How does an antibody hold on to a surface that mixes acids, bases and aromatic rings? Our site, on a bacterial protein containing an AAA-type ATPase core domain, posed that problem. Its strands and loops offered charges to pair, backbone to hydrogen-bond and greasy patches to cover, and every polar group buried there had to give up water.

Here was the target: MHIESISLKNFKSFRRAQMEGIPKFCVLVGANGTGKSTLFGVFDFLREALSSNLHTALVKAGGSRGFQEVKSRGAEGNIEIELKFREHDNAPLVTYFLEIGEDNGRPIVEREILKYRRGSGGQPWHFLDFSRGVGIRAGSHFVNEI

And here was the starting antibody Fv: VH: QVQLQESGPGLVKPSETLSLTCTVSGGSTSDRIKLWGWIRQPPGKGLEWIGSIDYDGDTDYNPSLKSRVTISVDTSKNQFSLKMNSMTAADTAVYYCARLTPVRTDSGELIGSYYFDYWGQGTLVTVSS VL: QSALTQPPSVSGAPGQRVAISCTGSSATFNDDNDAHWYQQLPRTAPKLLIYGNDKRASGVPDRFSGSQSGTSASLVITGLQPEDEADYFCQSWDSSLGAYVFGTGTKVTVL

Computed backbone of the complex, before any changes:
């Protein structure tokens, strides 16, 4: 598995951060406190959210305040995480997107998208396109809220 | 309601570059599942897809036109653009911009097919010396 | 040869049924690629009519219906009205060409 892109909104110290064209071998350089541990924390958060649930992942990442601590201080809007990755060198590029919000004090999955392209120049395929909101839209999602 | 509007010159000289812009209102070019496309129709003839672009700037082009077409998106202006090089009289057509939307199941399962759900009114581009 | 072939014209009297075929291939019609249909009135942009083989776009009367089977798709208009006089195009993705393709078009004439 090779991650080619990471995009973050309102996740801890990252109000907006984007890292594209990530090589298979990458070295992160900077002084302590520049966000390196927060960047690796994204992967731990996603692993926990997908293997357990959103609530457990938020408590692990932000303690008893959960979502309020994980969401960037003073930020407006939801937490957003986007990954672009390939399973192997010749595999399609996969895009995973997760938007985390809050409803009546409870953390929720607002949007979750998993898509890939079939070959070069193929049209996108949506394995998952979940949206929480008003209307008749129904669907499943990978991240359970509790 | 989503509305699309083409703008640009209606007359282009042979060998020069066509430049068109589509302005989107009532919807967002930042939408992660839509595509934004250009289609042309020579007078009295059928429709030809030129290319499309997503929110992230990822493009697809008709292989027959790919060598001379560039599509770009400016999400801050809610616009996307077409440039087509080396115009000839055969390129005289009405040019449309449109939104592409995937078919979805009720369960949110696999969505494999895109359709053009909103179209601009079209702009005639004439290539003449 | 066009990837999606339609009859050049069909005609019917008001109230009658007309059917428009769209002949493709396994590259254009399969589990991954649906037929979509557009109506184009004279001097106007195409308008979505049917998507996902058989789903009507918002505001489209129920006298319009679509189906897809094998390597062909069909648009049926029942209770033909004078305002249905237009050009009709099918559309899909062609996986062998790597392109969205539109059918050759069918002119519907109301007699």

Every structure and binding effect I describe came from computation, with no experiment behind it. I mark the binder's heavy and light chains H: and L:, leave target residues unprefixed, and number each chain sequentially rather than by an antibody scheme. A script chose the changes, making each design from the running best.

## Design 1: H:I111L

The predicted effect of H:I111L on affinity was nil. This isoleucine in CDR-H3 only grazed W125, and leucine, its isomer, grazed W125 and H126. Moving a methyl branch at the edge of the interface apparently mattered little. The starting antibody remained the running best.

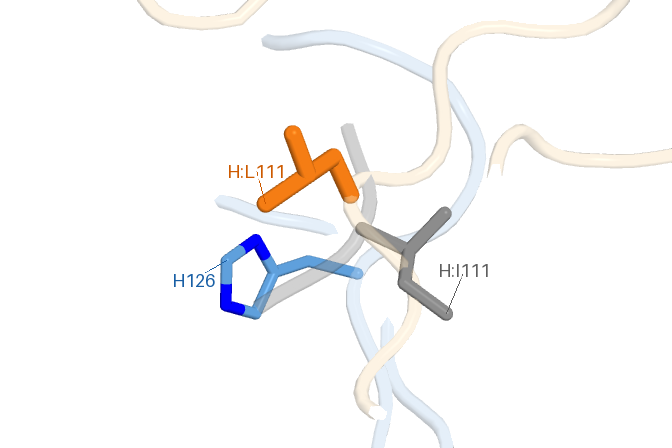
H:I111L is shown near H126, with the old side chain in gray, the new one in orange and the target in blue. Each close-up shows one of several predicted models, with close polar atoms joined by dashes; some don't hold up in repeat predictions, and the text doesn't count them.

## Design 2: H:S107Q + L:D32T

With H:S107Q + L:D32T swapped in, the binder was expected to bind just like the running best. In CDR-H3, the serine had brushed A138, G139 and S140, while glutamine found no lasting partner. In CDR-L1, threonine still rested against W125 but lacked the aspartate's salt bridge to R118. That bridge may have been worth little, as exposed ion pairs often are. Neither change was kept.

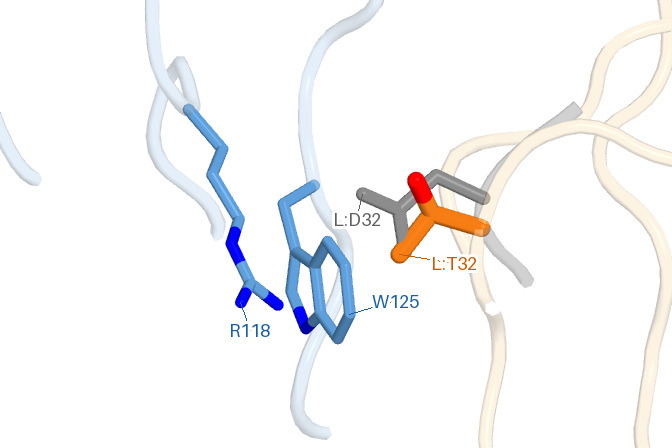
L:D32T is shown with R118 and W125.

## Design 3: H:Y55N + L:Y100G

The H:Y55N + L:Y100G changes hurt predicted binding. The CDR-H2 tyrosine had lain against E82 and hydrogen-bonded to it, whereas the shorter asparagine merely skimmed K115. Glycine in CDR-L3 gave up the other tyrosine's hydrogen bond to Q123, and nearby L:W93 lost touch with G122. Both rings went at once, so I cannot divide the blame. The pair was dropped.

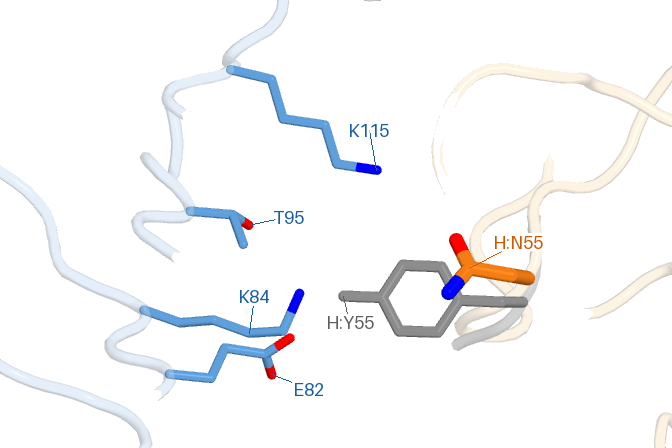
H:Y55N is shown with E82, K84, T95 and K115.

## Design 4: H:I111V + L:D32Y

After H:I111V + L:D32Y, the modelled binder held on about as tightly as the running best. Valine grazed W125, as isoleucine had. The light-chain tyrosine no longer leaned on W125, and it replaced the salt bridge to R118 with a hydrogen bond and close contact along that arginine. This looked like an even trade, and the starting sequence stayed.

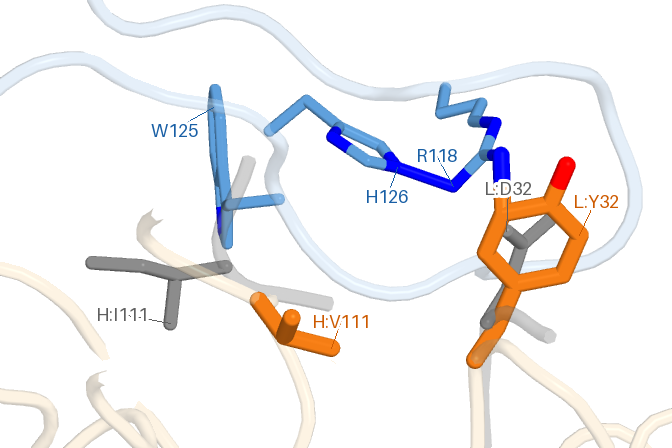
L:D32Y + H:I111V are shown with R118, W125 and H126.

## Design 5: H:L110Q + L:S95N

With H:L110Q + L:S95N, the binder was predicted to grip the target better. The CDR-H3 leucine had rested on F127. Glutamine lay along W125 and H126 instead, hydrogen-bonding to both the backbone and the side chain of H126, while its own backbone bonded to both residues. An amide can donate and accept hydrogen bonds, which suits a strand with polar groups available.

In CDR-L3, the serine had had no regular partner, and the asparagine made a main-chain hydrogen bond with G121. Elsewhere, a backbone hydrogen bond from H:R32 moved from K115 to H126, and L:W93 left G122. This comparison alone could not apportion the credit. Both changes entered the running best.

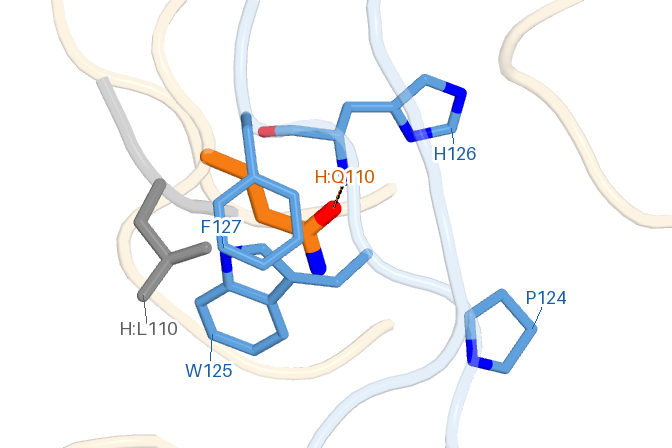
H:L110Q is shown with P124, W125, H126 and F127.

## Design 6: H:S107Y

H:S107Y had a neutral influence on computed binding. Serine had lightly touched D129 and the loop from A138 to S140. Tyrosine reached over to lie against R137, and L:W93 gained contact with P124. An aromatic ring can pair well with arginine, but here the added contact brought no evident return, so serine stayed.

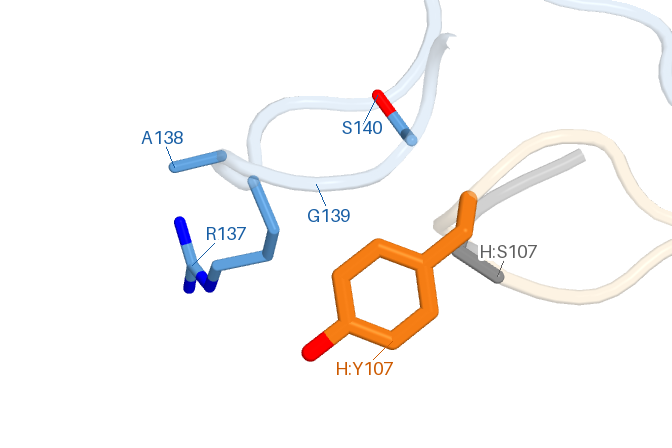
H:S107Y is shown with R137, A138, G139 and S140.

## Design 7: H:D56Q + L:W93H

The expected effect of H:D56Q + L:W93H on affinity was detrimental. The CDR-H2 aspartate had formed a salt bridge with K84, although it sat near the like charge of E82. Glutamine removed that repulsion and hydrogen-bonded to both. In CDR-L3, histidine touched G121 and Q123 just as tryptophan had, and L:Y100 settled against Q123.

On paper that looked reasonable. Perhaps neutral hydrogen bonds could not replace the ion pair, or the smaller ring covered the loop less well. Both changes were discarded.

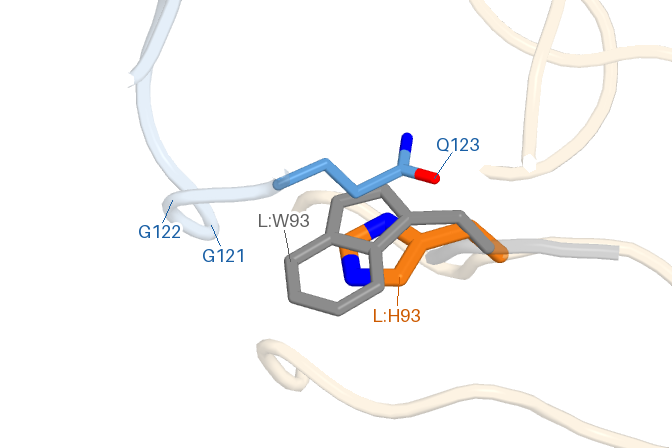
L:W93H is shown with G121, G122 and Q123.

## Design 8: H:S107E + L:G98L

Swapping in H:S107E + L:G98L left predicted binding level with the running best. Glutamate traded the serine's glancing contacts for a closer one with G139, without forming a salt bridge to R137. Leucine in CDR-L3 only brushed S120 and G121, much as glycine had brushed G121. H:Y114 gained hydrogen bonds to Q123 and P124, while H:R32 lost its bond to H126 and L:W93 its contact with G121. These shifts may have cancelled, and neither change was retained.

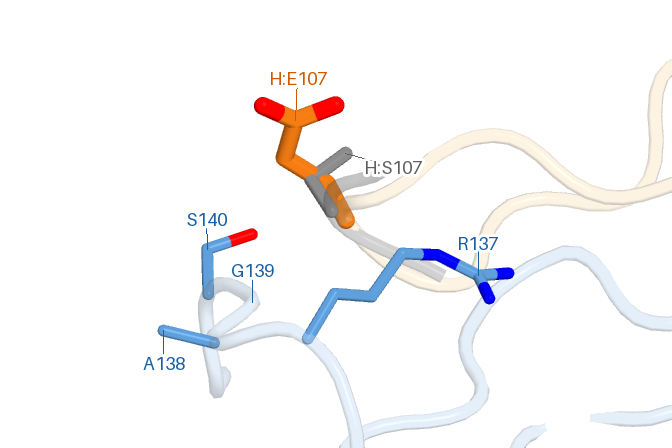
H:S107E is shown with R137, A138, G139 and S140.

## Design 9: H:R104K

The H:R104K change helped binding in the model. Arginine in CDR-H3 had pressed against D129 and formed a salt bridge with it, and lysine preserved the bridge. H:R32 lost its backbone bond to H126, and L:W93 its contact with G121, so the contacts did not explain the gain. The slimmer lysine may simply have fitted more easily. This became the running best.

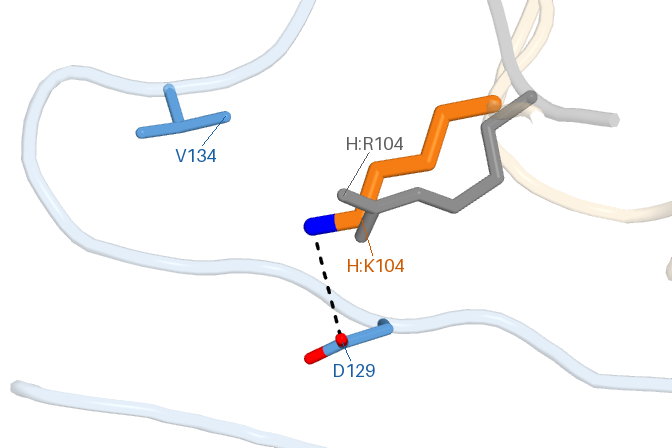
H:R104K is shown with D129 and V134.

## Design 10: L:D31L + L:Y100D

After L:D31L + L:Y100D, the binder was predicted to hold on more tightly than the running best. Neither aspartate nor leucine at L:31, in CDR-L1, had a persistent target contact. L:Y100 by now only skimmed Q123 and P124, and aspartate only skimmed Q123.

The action was among the neighbors. H:Y114 closed against Q123 and hydrogen-bonded to the P124 backbone, and L:W93 bonded to the G121 backbone, although L:N33 lost its bond to Q123. The benefit was plausibly indirect, and I cannot assign it to either change. Both were carried forward.

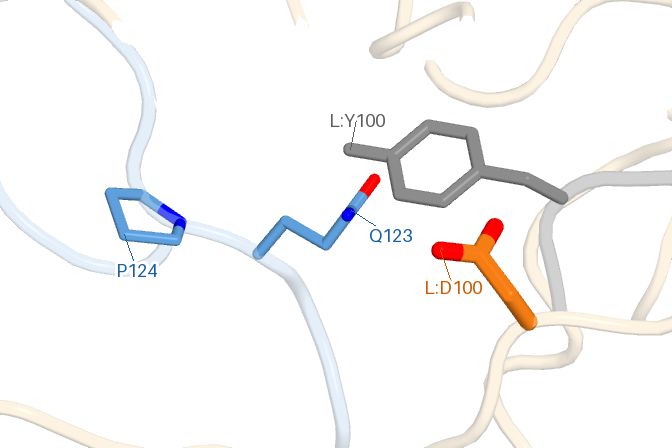
L:Y100D is shown with Q123 and P124.

## Design 11: L:D32N

With L:D32N, the modelled grip was about the same. Asparagine kept the contact with W125 and turned the R118 salt bridge into a hydrogen bond, while L:W93 picked up G122. This removed the charge with almost no change in shape. Together with the threonine and tyrosine designs, it suggested that L:32 did not need to be acidic. The running best kept its aspartate.

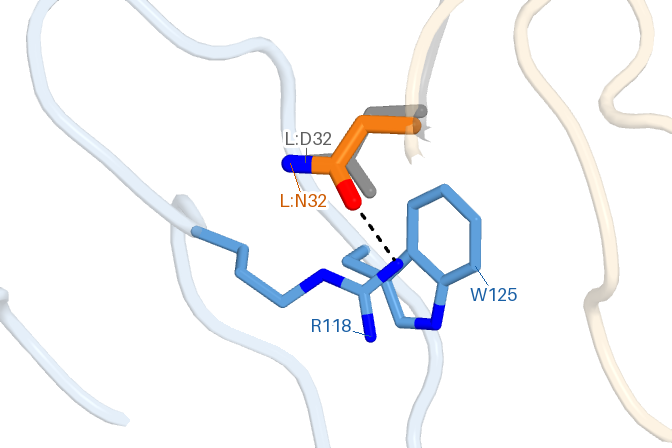
L:D32N is shown with R118 and W125.

## Design 12: H:D58F

H:D58F strongly disfavored computed binding. The CDR-H2 aspartate had formed a salt bridge with R117. Phenylalanine lay against K84, L93 and R117, and H:L35 gained contact with Q123 and P124, although L:W93 lost its bond to G121. Why did all that new contact fail to pay? Probably the ring crowded basic side chains while removing a countercharge, a loss that H:D60, also paired with R117, could not cover. The change was rejected.

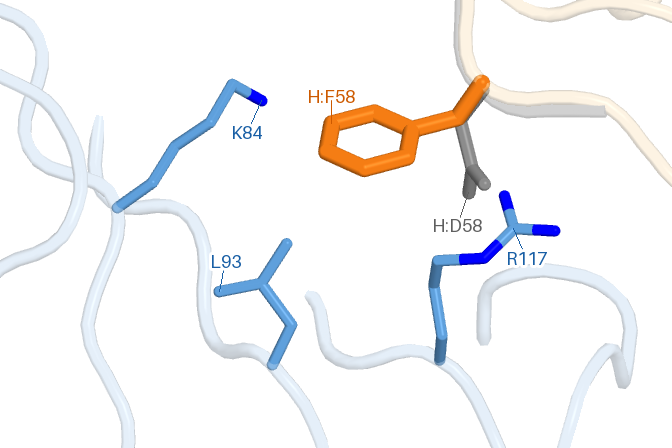
H:D58F is shown with K84, L93 and R117.

## Design 13: H:Q110Y

The predicted effect of H:Q110Y on affinity was severely detrimental. Tyrosine lay against H126 and D129 and made a main-chain bond with H126, but the glutamine's side-chain hydrogen bonds and its contact with W125 disappeared. H:I111 moved against W125. Meanwhile the salt bridges from H:K104 to D129 and from H:D54 to K115 broke, and H:I33 left I113. The bulky ring seemed to have disturbed the surrounding interface, and glutamine stayed.

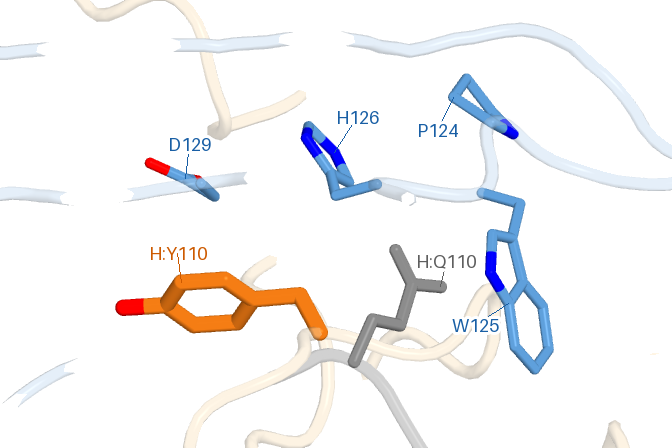
H:Q110Y is shown with P124, W125, H126 and D129.

## Design 14: H:Q110L

Swapping in H:Q110L gave a much weaker predicted binder. This restored the original leucine, whose backbone bonded to W125 while its side chain touched H126 and D129, unable to hydrogen-bond to either. H:I111 again moved against W125, H:K104 again lost its bridge to D129, and L:N95 lost a bond to the S120 backbone.

Here the glutamine's value was isolated, at least in this background. Both replacements lacked its amide and encroached on D129, and either fault could have been costly. The reversion was not kept.

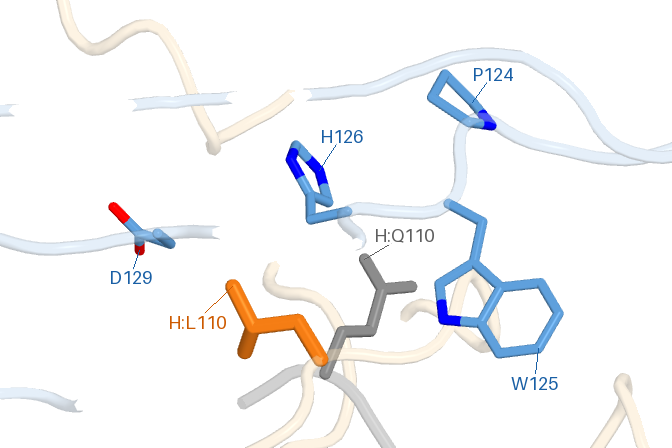
H:Q110L is shown with P124, W125, H126 and D129.

## Design 15: H:R32Y + H:D106E

The H:R32Y + H:D106E changes were neutral for predicted binding. The CDR-H1 arginine had bridged to E82 while lying across F97 and I113. Tyrosine covered the same patch plus T95, hydrogen-bonded to E82, and made backbone bonds to K115 and H126. H:Y55 gained a bond to K84, while H:I33 left I113. In CDR-H3, aspartate had grazed R137, and glutamate grazed I136 and R137. The ring's broader contact may have offset the lost ion pair. Neither change was adopted.

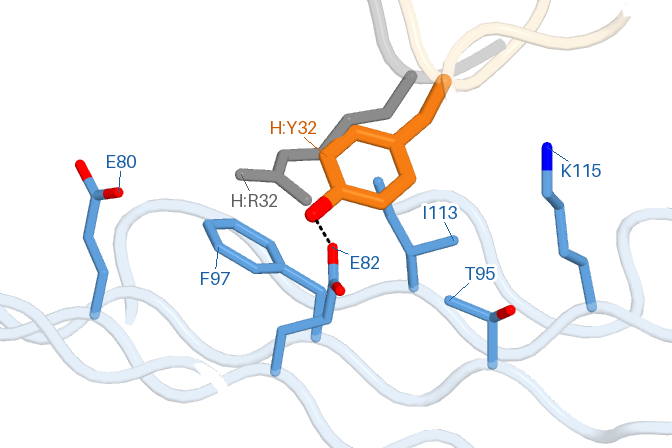
H:R32Y is shown with E80, E82, T95, F97, I113 and K115.

## What the target asked for

The best design overall was design 10, carrying H:R104K + H:L110Q + L:D31L + L:S95N + L:Y100D. Its modelled interface was confident, and it was predicted to bind far better than the starting antibody.

Its sequence was: VH: QVQLQESGPGLVKPSETLSLTCTVSGGSTSDRIKLWGWIRQPPGKGLEWIGSIDYDGDTDYNPSLKSRVTISVDTSKNQFSLKMNSMTAADTAVYYCARLTPVKTDSGEQIGSYYFDYWGQGTLVTVSS VL: QSALTQPPSVSGAPGQRVAISCTGSSATFNLDNDAHWYQQLPRTAPKLLIYGNDKRASGVPDRFSGSQSGTSASLVITGLQPEDEADYFCQSWDNSLGADVFGTGTKVTVL

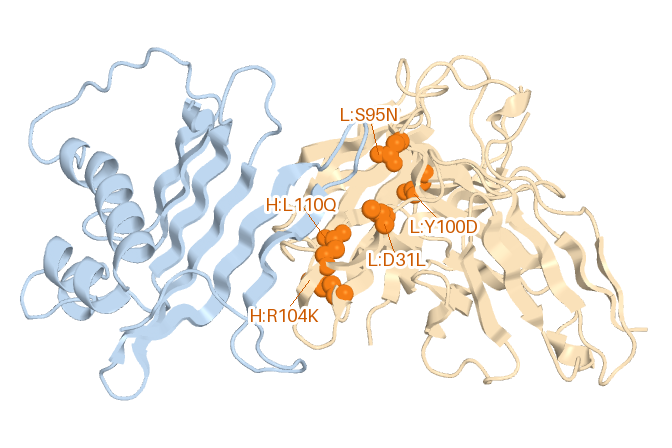
The whole final complex is shown with the target in pale blue, the binder in pale orange and the side chains that differ from the start as orange spheres.

So what did the predictions favor? The clearest preferences were glutamine at H:110, hydrogen-bonding to H126, and aspartate at H:58, facing R117. That aspartate belonged to an acidic CDR-H2, where H:D54, H:D56 and H:D60 met K115, K84 and R117. Opposite D129, lysine at H:104 was preferred to arginine.

Around these, H:R32 and H:I33 covered the patch at F97 and I113, H:Y55 met E82, and H:Y114, L:W93 and L:N95 held the stretch from S120 to P124, largely through its backbone. The evidence for keeping H:Y55, H:D56 and L:W93 came only from paired changes, as did that for L:L31, L:N95 and L:D100. The substitutions tried at H:107, H:111 and L:32 made little predicted difference, and H:32 appeared to accept tyrosine.

Above all, the predictions argued against trading well-matched polar groups for greasy bulk, whether phenylalanine at H:58 or leucine or tyrosine at H:110. They favored a binder that paired the charges on the strands and offered hydrogen bonds to the exposed backbone.